Engineer: The target is the epsilon subunit of F0F1 ATP synthase from an Omnitrophica bacterium: MEPFYELKVLTPKGAVYAGQVIHALVPAEDGFIGVLANHAPYVSSSSGGRFEVRERNDHLIKFRAGAGFFEVANNQATFFTQTWEPL

The starting binder is a nanobody, numbered sequentially along its chain: QVQLVESGGGVVQAGGSLRLSCAASGSIDTIYLMAWYRQAPGNVRRLVAAITNLLGYPNYEDSVRGRFTISRDNAENTVSLQMNSLKPEDTAIYYCNVITEDPDEGEIYSSWGQGTQVTVSS

Where does it sit?

Analyst: On a surface made mostly of strands. Its CDR2 lies over the target's Val43, Phe69, Glu71 and Ala73, CDR1 reaches Lys8, Leu10, Phe69 and Phe80, and CDR3 meets Leu10 and the Pro12–Lys13 loop. All structures and binding effects here are computed from a model of the interface, not measured.

Engineer: What does Y57A/T100A do to the nanobody?

Analyst: It is predicted to bind more tightly. In CDR2, Ala57 still touches the target's Val43, so the tyrosine ring seems dispensable, and binder Leu55 gains contact with target Ala73. Position 100 in CDR3 has no stable contact either way. Neither mutation can be credited alone, but this variant becomes the parent sequence, the baseline for comparison.

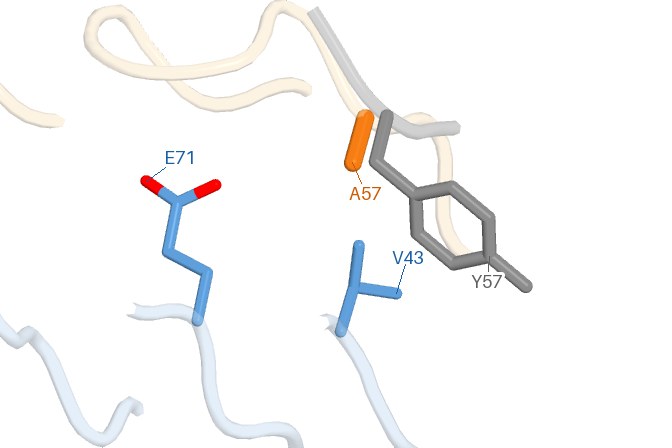
Y57A near the target's Val43 and Glu71, with the old side chain gray, the new one orange and target residues blue. Here and below, any dashes link polar atoms that lie close in one sampled model; the description keeps to bonds found in a majority of the models.

Engineer: And A50Y/S110L?

Analyst: A large predicted loss, with no reliable placement on the target. In the parent, CDR2's Ala50 rests against target Phe69, while CDR3's Ser110 hydrogen-bonds to the backbone of target Pro12 and touches Lys13. Both replacements are bulkier, and either might crowd its site.

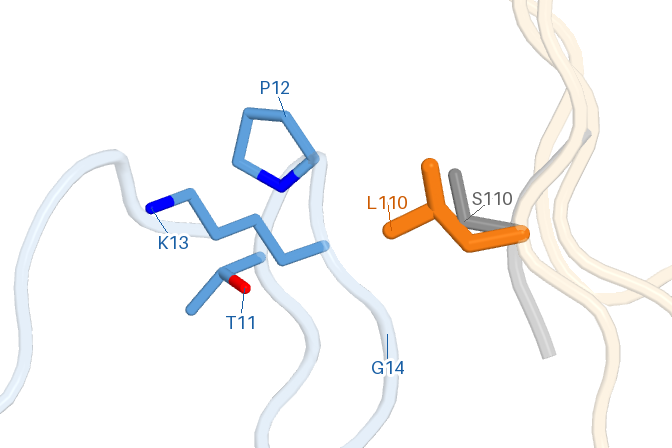
S110L overlaid on the parent's pose, beside target Pro12 and Lys13.

Engineer: What about T52K/N59Y, both in CDR2?

Analyst: Computed binding drops sharply, and the pose becomes uncertain. Binder Thr52 lies against the target's Phe69 and hydrogen-bonds to its Glu71, and binder Asn59 also touches Phe69. Lysine could pair with glutamate in principle, but it may be too long here, or the tyrosine may not fit.

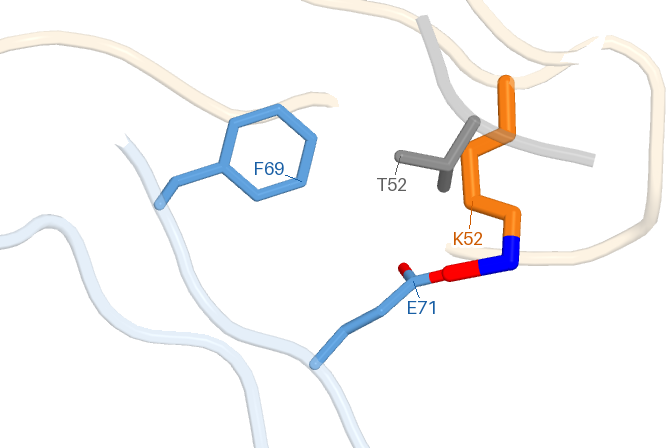
T52K with the target's Phe69 and Glu71.

Engineer: How does L55E fare?

Analyst: It is expected to be a much weaker binder, with no dependable pose. Binder Leu55 nestles against the target's Glu71 and Ala73. Glutamate probably gives up that nonpolar packing while putting a negative charge beside another.

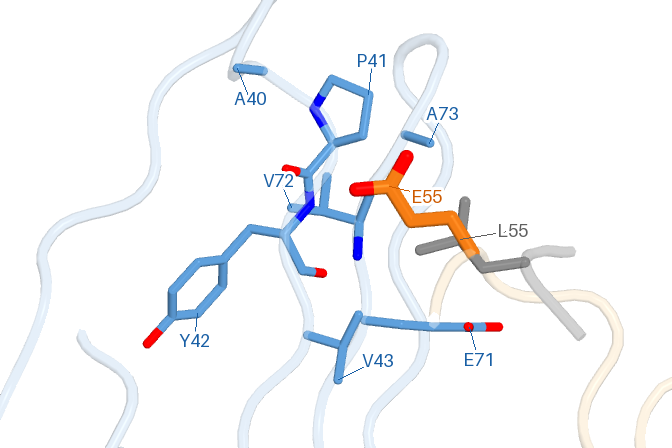
L55E overlaid on the parent's pose, near target Val43, Glu71 and Ala73.

Engineer: And L54V/N97F?

Analyst: Computed binding is about unchanged. In CDR2, Val54 keeps the leucine's contacts with target Glu71 and Ala73, trading Gln76 for Val72. In CDR3, Asn97 only grazes target Pro12, whereas Phe97 presses against Pro12 and Phe80. Binder Leu55 also reaches target Tyr42, but the binder's Tyr32, Leu33 and Ser110 let go of Leu10, Phe69 and Lys13, respectively. Gains and losses may cancel, and the parent sequence stays.

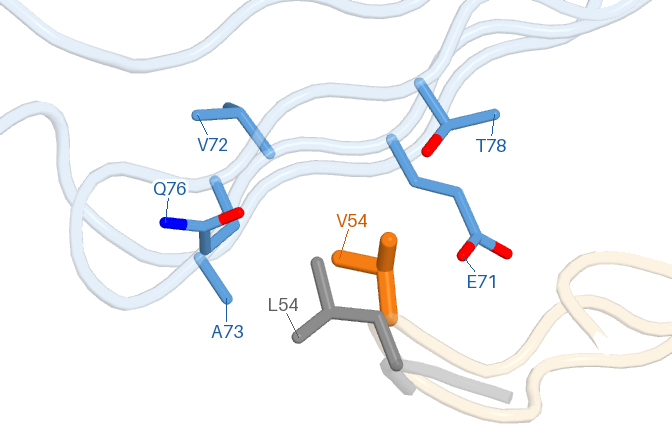
L54V among the target's Glu71, Val72, Ala73 and Gln76.

Engineer: What happens with S110Q?

Analyst: It is expected to hurt badly, and the model finds no convincing pose. Glutamine can hydrogen-bond as serine does, so the likelier problem is its length, so close to the target's Pro12 and Lys13.

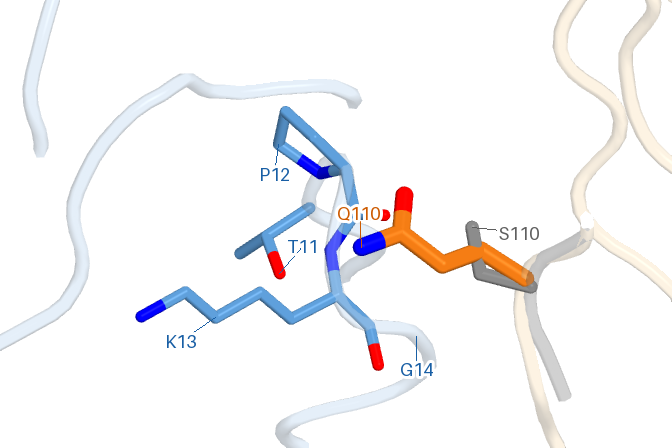
S110Q overlaid on the parent's pose, beside target Pro12 and Lys13.

Engineer: And L55E/I108V?

Analyst: This variant is predicted to bind far more weakly, without a settled pose. CDR3's Ile108 covers the target's Lys8, Leu10 and Ala15, and valine might cover less. But L55E alone produces a large predicted loss, so this says little about Val108.

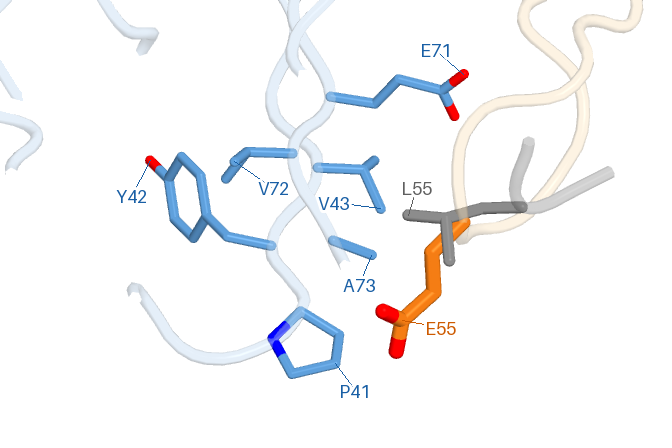
L55E overlaid on the parent's pose, near target Glu71 and Ala73.

Engineer: What about L33V in CDR1?

Analyst: No real change is predicted. Leu33 leans on the target's Phe69 and Phe80, while the shorter valine only brushes them and Leu10. Binder Leu54 picks up target Val72. Looser nonpolar contact seems tolerable at 33, but the parent sequence keeps leucine.

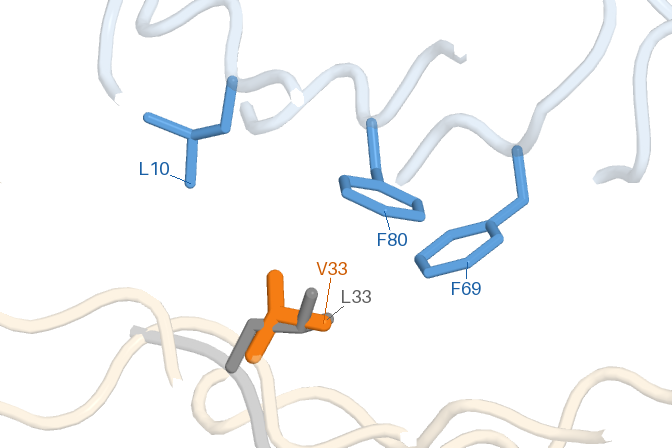
L33V facing the target's Leu10, Phe69 and Phe80.

Engineer: And L33R/I99T?

Analyst: Computed binding falls steeply, and no trustworthy pose remains. Arginine brings a charge to where binder Leu33 meets the target's phenylalanines, and threonine shrinks CDR3's Ile99, which touches target Leu10. Either could spoil this hydrophobic patch.

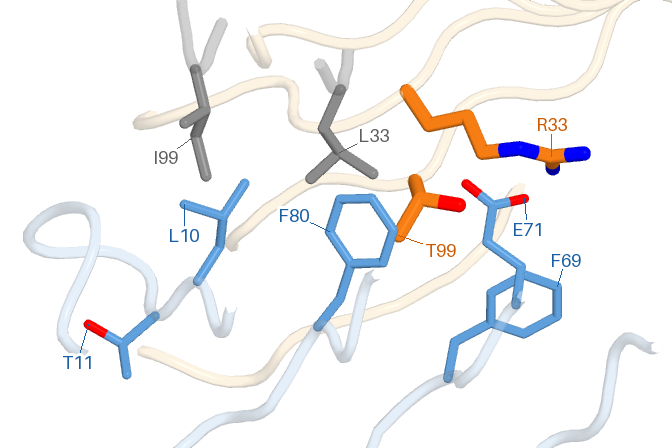
L33R/I99T with the target's Leu10, Phe69 and Phe80.

Engineer: What does Y109E do?

Analyst: It is expected to help. Neither tyrosine nor glutamate at this CDR3 position holds a lasting contact with the target, so the contacts don't explain why. The mutation joins the parent sequence.

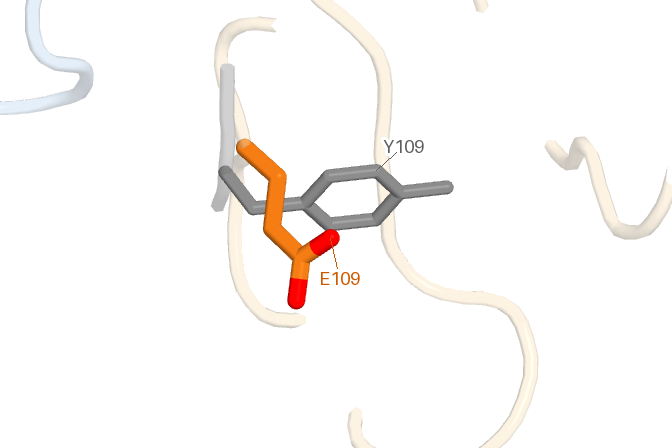
Y109E, with no target residue close enough to be drawn.

Engineer: How about L54E/L55K?

Analyst: A large predicted loss, with the binder's placement in doubt. In the parent, both leucines touch the target's Glu71 and Ala73, with Leu54 also reaching Gln76 and Leu55 reaching Val43. Charged side chains probably suit this packing poorly, even with Glu71 available to pair with lysine.

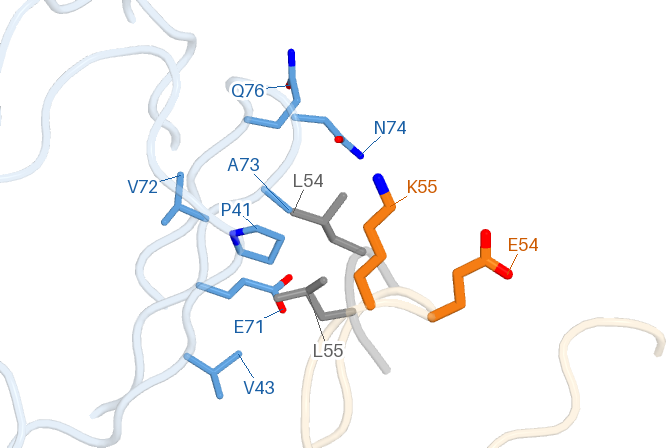
L54E/L55K overlaid on the parent's pose, near target Val43, Glu71, Ala73 and Gln76.

Engineer: And T30R/S110G?

Analyst: Computed binding goes up. Gly110 replaces serine's hydrogen bond to target Pro12 with a backbone-to-backbone bond to Lys13. Binder Asn97 now bonds to the Pro12 backbone, and both it and Ile99 rest on that proline, though framework Tyr37 loses a hydrogen bond to target Gln82. Glycine may let CDR3 settle closer. However, CDR1's Arg30 also skims target Gln76, where threonine had no regular partner, so the credit can't be assigned. Both mutations carry forward.

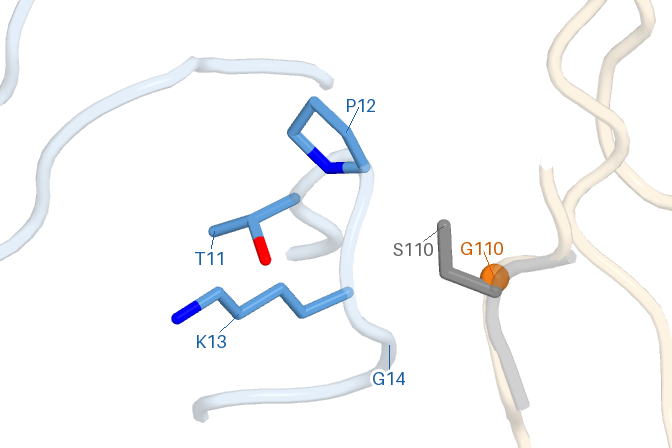
S110G beside the target's Pro12 and Lys13.

Engineer: What about L55M/N97R?

Analyst: It is expected to be a far weaker binder, and its pose is unresolved. Methionine stays nonpolar but lacks the branched shape that binder Leu55 sets against target Val43, Glu71 and Ala73. Arginine may disrupt binder Asn97's fit against target Pro12. Either could be responsible.

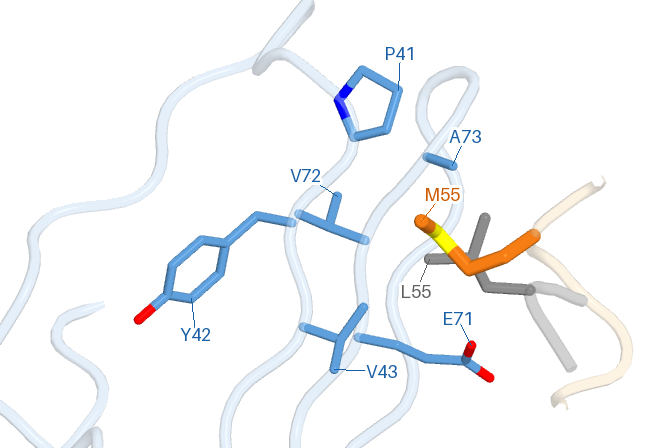
L55M near the target's Val43, Glu71 and Ala73.

Engineer: And Y32L/G110R?

Analyst: Much weaker binding is predicted, with no clear pose. The mutations remove CDR1's aromatic ring from target Lys8 and Leu10 and put a long, positive side chain beside target Lys13. Crowding at 110 would fit the leucine and glutamine variants, though Y32L may contribute.

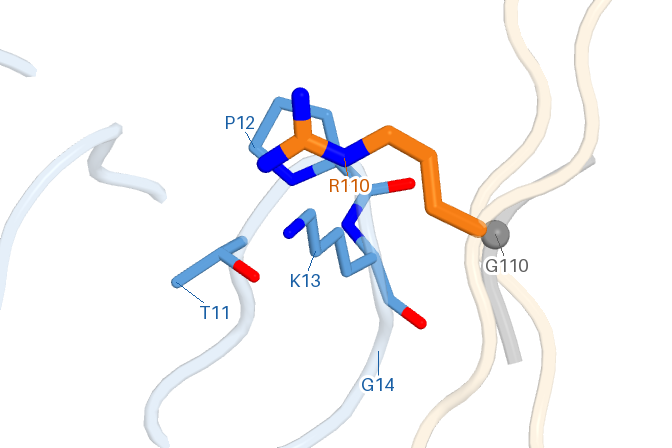
G110R overlaid on the parent's pose, beside target Pro12 and Lys13.

Engineer: How does D29S/N53G do?

Analyst: It gives a predicted gain. Position 29 in CDR1 has no persistent contact before or after. Asn53 in CDR2 has none either, and Gly53 only just reaches target Glu71, but the backbones of binder Leu54 and Leu55 now hydrogen-bond to that glutamate. Glycine's flexibility may let the loop turn toward it, although no variant separates the mutations. This becomes the parent sequence.

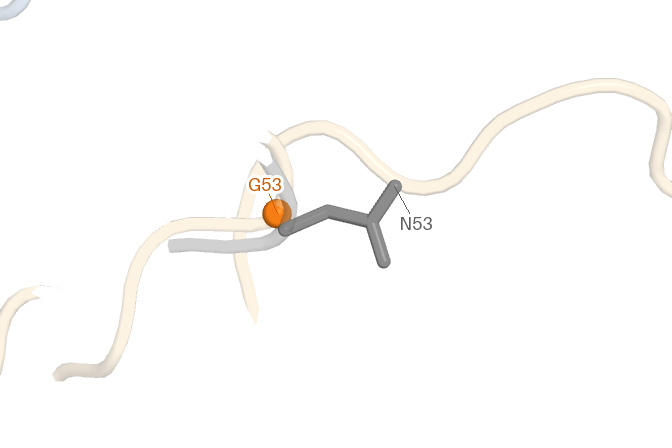
N53G, with no target residue close enough to be drawn.

Engineer: And I99Y?

Analyst: Computed binding goes down a long way. Tyr99 keeps isoleucine's contacts with target Leu10 and Pro12, adds Thr11 and Gly14, and hydrogen-bonds to the backbone of Thr11 and Pro12. Yet binder Asn97 loses its hold on Pro12, and binder Leu55 slips off target Val43. The ring may displace a better arrangement, so Ile99 stays.

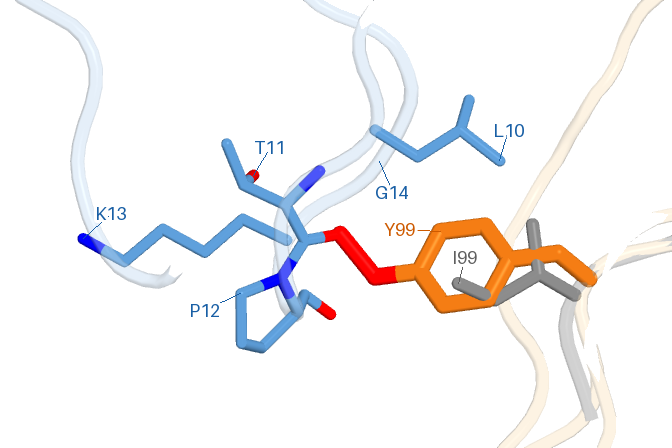
I99Y against the target's Leu10, Thr11, Pro12 and Gly14.

Engineer: Which design is best overall?

Analyst: The one carrying D29S/T30R/N53G/Y57A/T100A/Y109E/S110G. It is predicted to bind far more tightly than the start, with a confidently modelled interface: QVQLVESGGGVVQAGGSLRLSCAASGSISRIYLMAWYRQAPGNVRRLVAAITGLLGAPNYEDSVRGRFTISRDNAENTVSLQMNSLKPEDTAIYYCNVIAEDPDEGEIEGSWGQGTQVTVSS

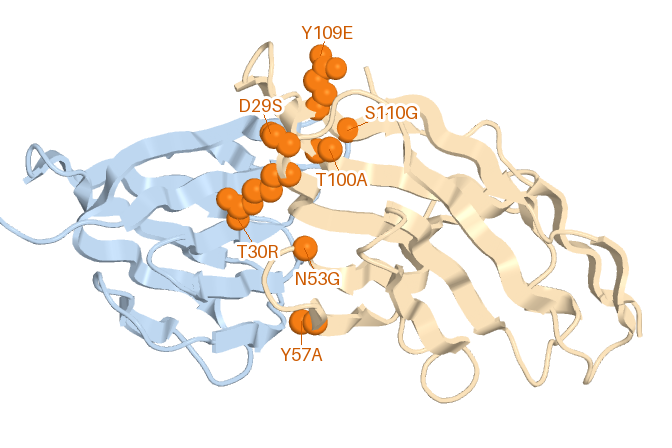
The final complex, with the target pale blue, the binder pale orange and side chains that differ from the start as orange spheres.

Engineer: So what does this target want from a binder?

Analyst: The predictions favor nonpolar packing supported by backbone hydrogen bonds. In CDR2, that means Leu55 and a nonpolar residue at 54 over the target's Glu71 and Ala73, Thr52 bonding to Glu71, and compact Ala50 and Asn59 against Phe69. Glycine at 53 and alanine at 57 appear to suit that loop.

The target's Leu10, Phe69 and Phe80 take hydrophobic cover from the binder's Tyr32, Leu33, Ile99 and Ile108. Its Pro12–Lys13 loop favors glycine or serine at 110, with Asn97 bonding to the proline's backbone. Glu109 is favored for reasons the contacts don't reveal.

The predictions argue against long side chains at 110, glutamate at 55 and tyrosine at 99. On the less direct evidence of paired mutations, charges at 33, 52, 54 and 97 also look best avoided.